# Side-chain changes in a minibinder against a DUF5615 protein

The binder covered a patch of helices and loops on the DUF5615 domain-containing protein from Rhizobium rhizogenes. This surface offered a proline and a tryptophan for nonpolar packing, exposed backbone for hydrogen bonds, and several charged side chains.

Target sequence: MKLLVDECLSPQLAQRARDAGFGESSHVTWMNKAGWKDWELKGFILEGDWTFVTINSVDFRGPRSNPGSSGEYAGVDLHAGLICFNAPDGIRRDAQLEMLDAAIQIIEEHGGEIINMLIEVTLEDDGIEAQIFSLPPQELD

Starting minibinder, 67 residues: MMKMKFLKNGSLYIYLENKEGKEMNVYVERDDGDVDVFTMHDGEMTYFSMPRKDLKEFIESVREEFQ

Computed backbone of the complex, before any changes:
Amino acid sequence: MKLLVDECLSPQLAQRARDAGFGESSHVTWMNKAGWKDWELKGFILEGDWTFVTINSVDFRGPRSNPGSSGEYAGVDLHAGLICFNAPDGIRRDAQLEMLDAAIQIIEEHGGEIINMLIEVTLEDDGIEAQIFSLPPQELD
Amino acid sequence: MMKMKFLKNGSLYIYLENKEGKEMNVYVERDDGDVDVFTMHDGEMTYFSMPRKDLKEFIESVREEFQ
Repeated sequence: MKLLVDECLSPQLAQRARDAGFGESSHVTWMNKAGWKDWELKGFILEGDWTFVTINSVDFRGPRSNPGSSGEYAGVDLHAGLICFNAPDGIRRDAQLEMLDAAIQIIEEHGGEIINMLIEVTLEDDGIEAQIFSLPPQELD
Repeated sequence: MMKMKFLKNGSLYIYLENKEGKEMNVYVERDDGDVDVFTMHDGEMTYFSMPRKDLKEFIESVREEFQ
């Protein structure tokens, strides 16, 4: 499993993921994809089987109340996982690292893969909360 | 070749490529009056933190050298 960190998150997150055992993890700027439109980046993400980490969550996940109803992952039947940070604008690198650590803990509890899963990581006044869901929402039909 | 972009989060991204095709990716963040510079080159990331004023002085010195 390999994490790709979005350009608006610190490159140190990609190194943290490497240090945590995901040695092929990278940052969008290291892949020569800086400034790409979301739809272009989605194509790269899906073709490479990247687990994507973003704080631009609405653009990829759609509305938090109805994940997958819109955004770049709408209509995607197979992906290697999406990690959405939900936080105020301008969060510091230390908070970003704590949020990533919470997501990695869930990944490890899930056996080291999150195929067709969404991890929501939320920064609140009283701490960081992380939950995992199916994306697309679980409908075994 | 050099490309440069200010990102929405206020960070500066710089891409450099020399004439042999070697690449360097530089990501400049701010952290409480400091500037953190992340450099990816040859598959290794390094990072360096310095006061904002020191980076400004370095840039001015380099610019003057190219006069």

Every structure and outcome here came from computation, not from an assay.

The binder presented its β-strands to the target. Binder N9, Y13 and Y27 hydrogen-bonded to the backbone of target C8, T29 and E7, respectively. Binder F38, M40 and M45 covered the area around target P11 and W30, while binder E29, D31 and D36 formed salt bridges with target R93.

A script chose the changes, all in the binder. Each mutant was built from and compared with the baseline, the best design up to that point.

## L7R/E29L/F38W

Predicted binding was weaker for L7R/E29L/F38W. In the baseline, binder L7 lay against target E7, binder E29 bonded to target S10 and R93, and binder F38 rested on target P11, Q12 and R93. The mutant could not be placed reliably, so lost polar bonds and crowding by tryptophan remained only possible causes.

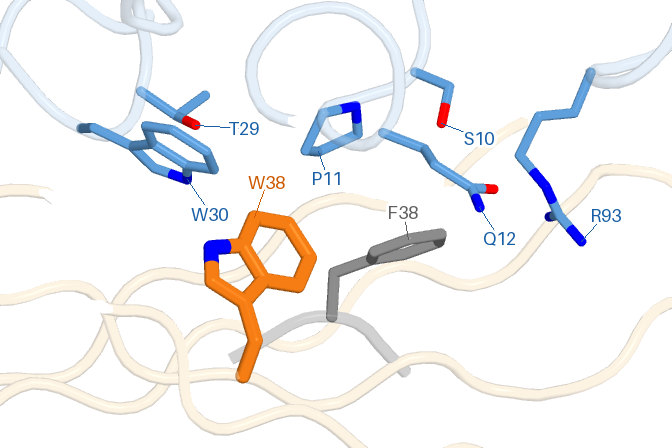
F38W laid onto the baseline pose near target P11, Q12 and R93, with the old side chain gray, the new one orange and target residues blue. The close-ups each come from a single predicted structure, whose polar contacts are dashed; the discussion ignores those that don't recur across predictions.

## L7F/K8F/E29D

L7F/K8F/E29D was predicted to diminish binding, and its position on the target was uncertain. Aspartate kept the charge of binder E29 but may have been too short to reach target S10 and R93. The phenylalanines also added bulk at positions that had adjoined target E7 and C8.

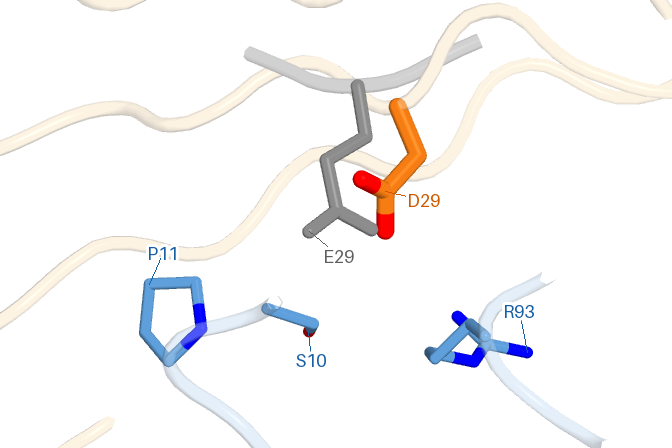
E29D with target S10, P11 and R93.

## Y13H/E29V/D31Y

With Y13H/E29V/D31Y, predicted affinity was lower. The changes removed acids that had paired with target R93 and shortened binder Y13, which had reached the backbone of target T29. Any of these losses could have mattered, but no dependable complex emerged.

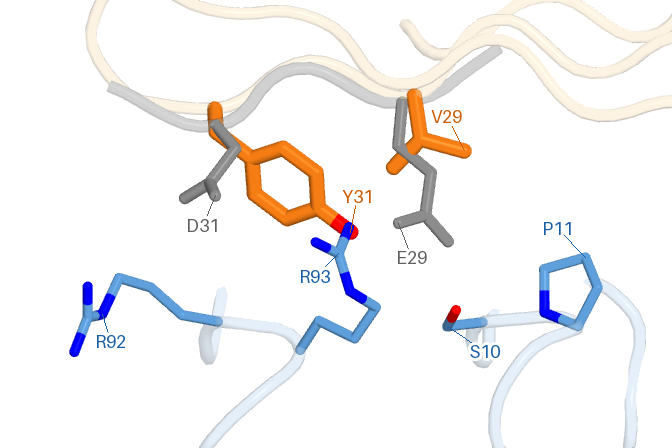
D31Y and E29V laid onto the baseline pose beside target S10, R92 and R93.

## N9M/Y27F/F38L

N9M/Y27F/F38L left predicted binding about unchanged, and the baseline stayed. Binder positions 9, 13 and 27 lost their hydrogen bonds to the target backbone, and the smaller L38 packed only against target Q12. In exchange, binder M9 reached target I55, G90 and I91 as well as C8, and binder K8 bonded to target N56. The new contacts plausibly offset the losses.

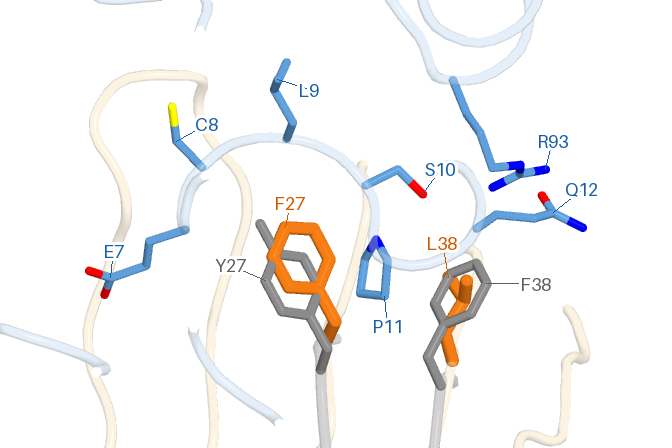
Y27F and F38L with target E7, S10, P11, Q12 and R93.

## K8M/F38W/M45Y

The modelled interface deteriorated with K8M/F38W/M45Y, and no trustworthy arrangement was found. Binder K8 had only grazed target C8, whereas binder F38 and M45 had both pressed against target P11. Enlarging these neighbours together may have overfilled that area.

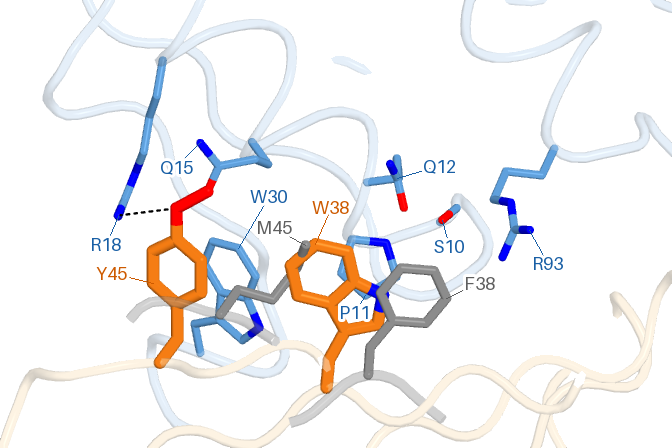
M45Y and F38W with target P11, Q15, W30 and R93.

## L7N/Y27I/G43W

Predicted binding was reduced by L7N/Y27I/G43W, and the mutant's contacts could not be read reliably. Isoleucine lacked the hydroxyl that had linked binder Y27 to the backbone of target E7. Asparagine made a packing position polar, and tryptophan replaced a flexible loop glycine near target R18, so there were several possible causes.

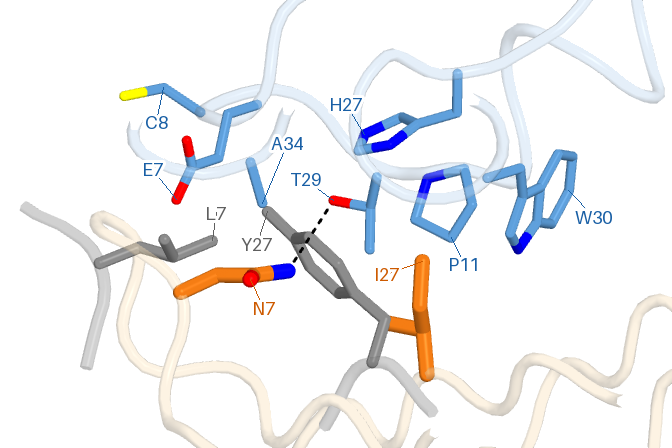
Y27I and L7N with target E7, P11, H27 and T29.

## Y47L

Predicted affinity was higher with Y47L, which entered the baseline. Both tyrosine and leucine, on the binder's fifth strand, made only glancing contact with target R93. The gain belonged to this single change, but the contacts did not explain it.

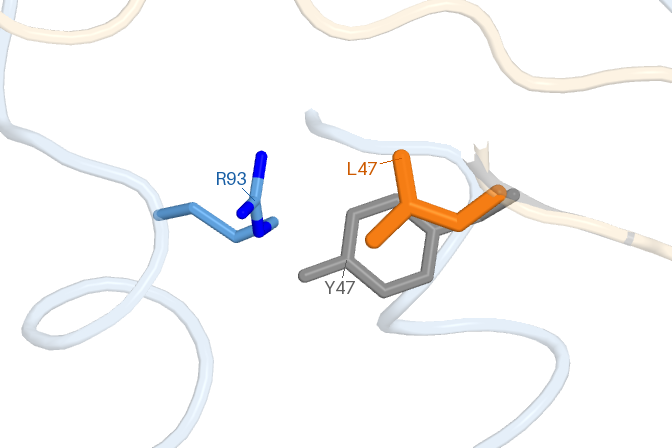
Y47L with target R93.

## E23M/D32I/D36E

E23M/D32I/D36E made predicted binding much weaker and left the binder's placement unresolved. Binder D32 and D36 had formed salt bridges with target R92 and R93, respectively, while binder E23 had brushed target N32. Removing the loop acid and lengthening the strand acid may have disrupted pairing with the arginines.

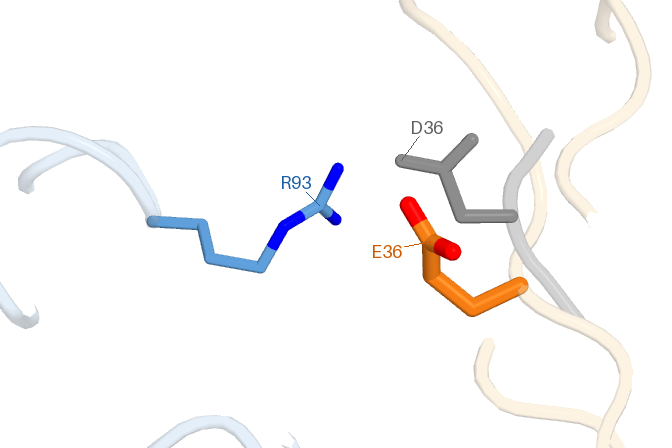
D36E laid onto the baseline pose beside target R93.

## K5M/K8P/E29Q

K5M/K8P/E29Q was predicted to boost binding greatly, and all three changes were carried forward. Binder K5, initially paired with target E7, only skimmed target A34 and G35 in this baseline, whereas methionine packed against that alanine. Binder P8 kept the contact with target C8 and may have stiffened its loop.

Binder Q29 gave up the hydrogen bond to target S10 and the salt bridge to target R93, so these were dispensable here. Less crowding of negative charge might have helped, but no change could be credited alone.

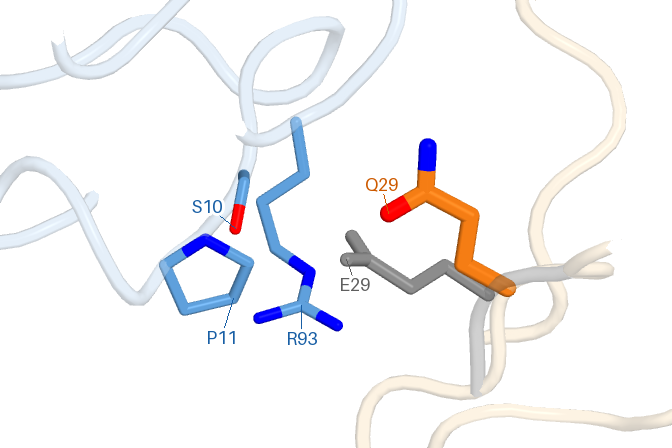
E29Q with target S10, P11 and R93.

## Y27F/D36K/F38Y

Predicted affinity was far lower for Y27F/D36K/F38Y, which yielded no credible complex. D36K put a positive charge where an acid had paired with target R93, making repulsion a reasonable suspect. Binder position 27 also lost the hydroxyl that had bonded to target E7, though an earlier combination had tolerated this, and position 38 gained one at a packing site.

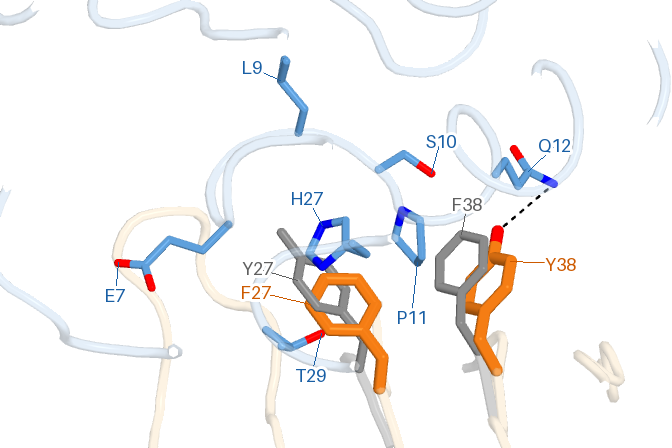
Y27F and F38Y with target E7, P11, Q12 and H27.

## Y13I/D32E/M45K

With Y13I/D32E/M45K, the modelled interface deteriorated sharply and the docking became uncertain. Binder M45 had nestled among target P11, Q12, Q15 and W30, where a lysine charge could be costly to bury. Isoleucine could not reproduce the bond from binder Y13 to target T29. Binder D32 had by then been in only marginal contact with target R92.

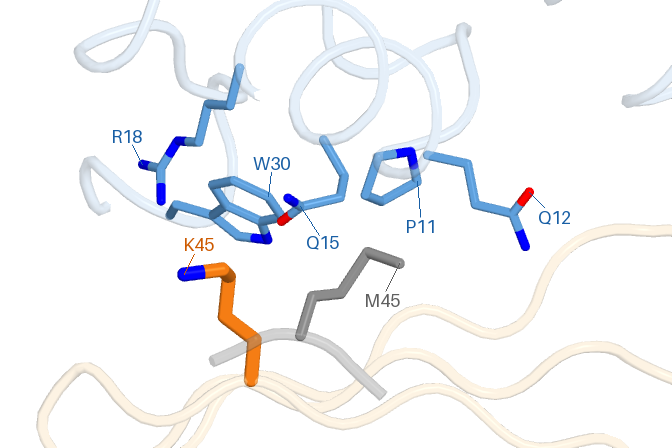
M45K with target P11, Q12, Q15 and W30.

## E23Q/Q29E/F38Q

E23Q/Q29E/F38Q greatly reduced predicted binding. Binder E29 regained its hydrogen bond to target S10, binder D31 paired with target R93, and binder Q38 bonded to the backbone of target Q12. However, position 23 lost a hydrogen bond to target N32, and position 38 lost its aromatic ring and its packing against target R93. The added polar contacts apparently did not make up for these losses.

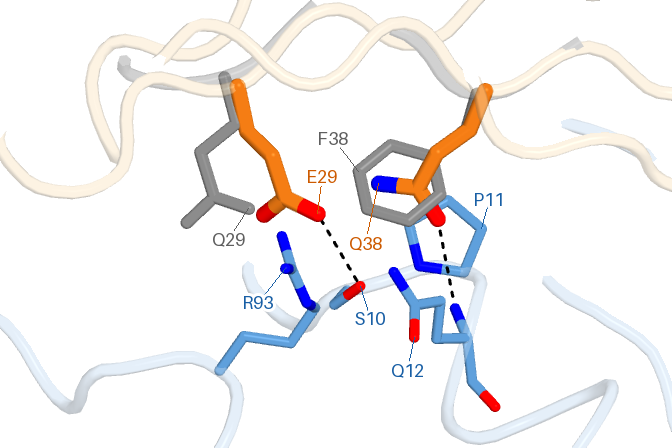
F38Q and Q29E with target S10, P11, Q12 and R93.

## N9F/Y13L/E23D

Much weaker predicted binding followed N9F/Y13L/E23D. Binder F9 and L13 still lay against target C8 and T29, respectively, but no longer bonded to their backbone. The shorter binder D23 lost target N32, and binder N25 lost its packing with target W30. Unlike M9 earlier, F9 found no extra partners, which may have left the missing hydrogen bonds uncompensated.

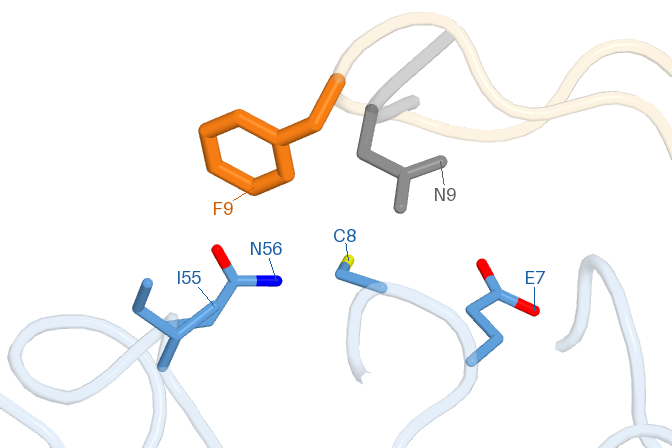
N9F with target E7, C8, I55 and N56.

## Y13S/D36Q/L47E

The Y13S/D36Q/L47E mutant had lower predicted affinity. Binder S13 scarcely reached target T29 and A34, losing the tyrosine's packing and backbone bond. Target R93 stayed well engaged, hydrogen-bonding to binder Q36 and forming salt bridges with binder E47 and D31. Contacts were also gained at target S10 and N32, so losing the tyrosine seemed the likeliest cause, although it was not tested alone.

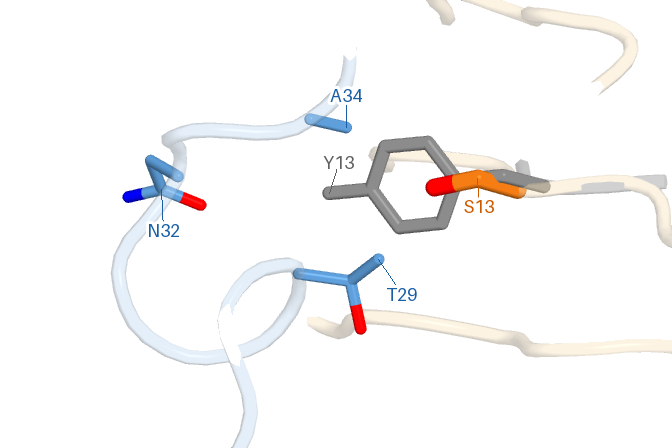
Y13S with target T29, N32 and A34.

## S11A/N25H/D54N

Predicted binding was far stronger with S11A/N25H/D54N, and this mutant became the baseline. On the third strand, binder H25 kept the packing against target W30 and added a hydrogen bond to the backbone of target T29. Histidine's flat, polar ring suited both roles. Binder positions 11 and 54 had no persistent target contact before or after, so H25 offered the most direct explanation, though indirect effects of the others remained possible.

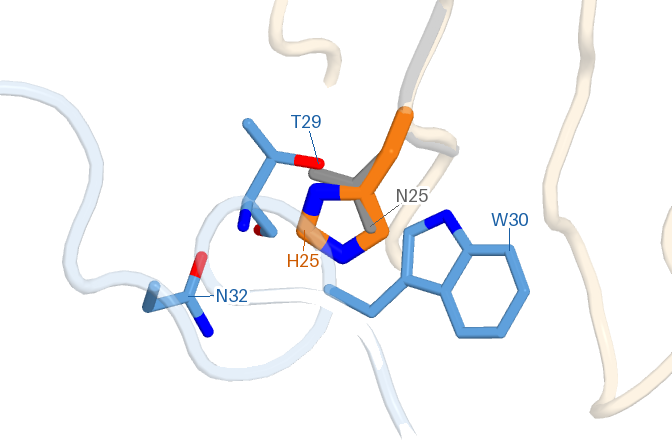
N25H with target T29, W30 and N32.

## E17R

E17R made no appreciable difference to predicted affinity and was not kept. Neither side chain at this second-strand position engaged the target consistently, which probably explained why a charge reversal was tolerated.

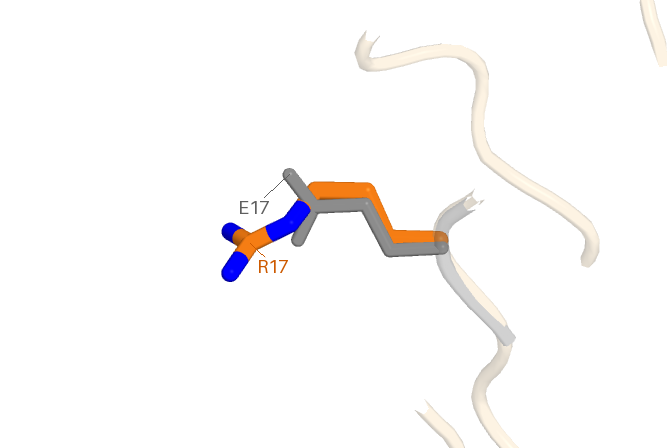
E17R, with no target residue close enough to be drawn.

## L7Y/Y27I/L47E

L7Y/Y27I/L47E was predicted to diminish binding severely, and no reliable binding geometry remained. In the baseline, binder Y27 bonded to the backbone of target E7 and L9 and lay against target P11, H27 and T29. Isoleucine offered neither its hydroxyl nor its ring. Both mutants containing Y27I fared worse, but both also replaced binder L7, so the effects could not be separated.

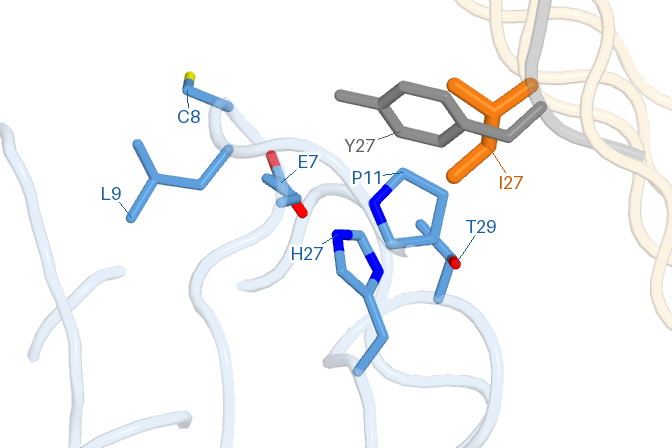
Y27I with target E7, L9, P11, H27 and T29.

## E20K/H41Y/E65D

Predicted binding held about level with E20K/H41Y/E65D, and the baseline was retained. None of these binder positions had a lasting target contact in either form. Binder H25 gained packing against target T29, without evident benefit.

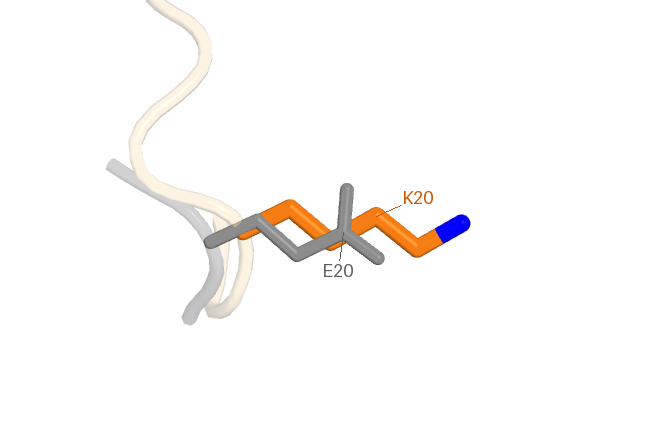
E20K, with no target residue close enough to be drawn.

## The final design: K5M/K8P/S11A/N25H/E29Q/Y47L/D54N

The best design combined Y47L, K5M/K8P/E29Q and S11A/N25H/D54N. Its predicted binding was far stronger than that of the starting design, and its interface was modelled with confidence.

Final sequence: MMKMMFLPNGALYIYLENKEGKEMHVYVQRDDGDVDVFTMHDGEMTLFSMPRKNLKEFIESVREEFQ

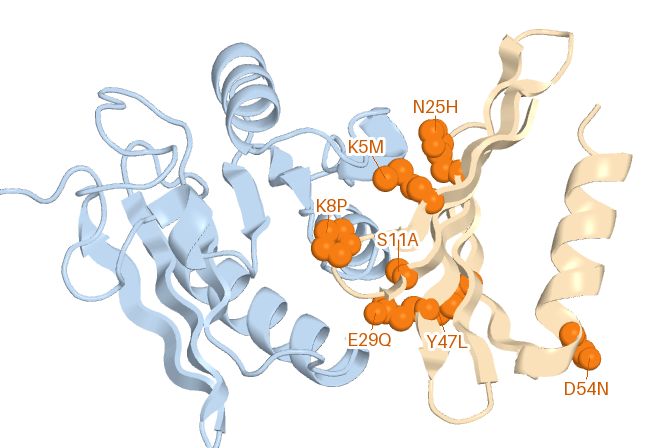
The whole final complex, with the target pale blue, the binder pale orange and the side chains that differ from the start as orange spheres.

## What the predictions favored

The predictions favored side chains that packed against the target while hydrogen-bonding to its backbone: binder Y27 at target E7 and L9, binder Y13 and H25 at target T29, and binder N9 at target C8. Binder E23 added a hydrogen bond to target N32.

Nonpolar residues carried much of the remaining interface. Binder F38, M40 and M45 covered the region around target P11 and W30, while binder M5, L7 and P8 met target A34, E7 and C8, respectively. Near target R93, the favored binder combination was an acid at 36, neutral glutamine at 29 and leucine at 47. Only that leucine's benefit was isolated, so the other preferences were inferred from contacts and grouped changes.

On that evidence, the predictions argued against replacing binder Y13, putting isoleucine at 27 or lysine at 36 or 45, and making 38 larger or more polar. Extra salt bridges to target R93 did not ensure higher predicted affinity, and giving up backbone hydrogen bonds was tolerated only in a mutant that gained new packing elsewhere.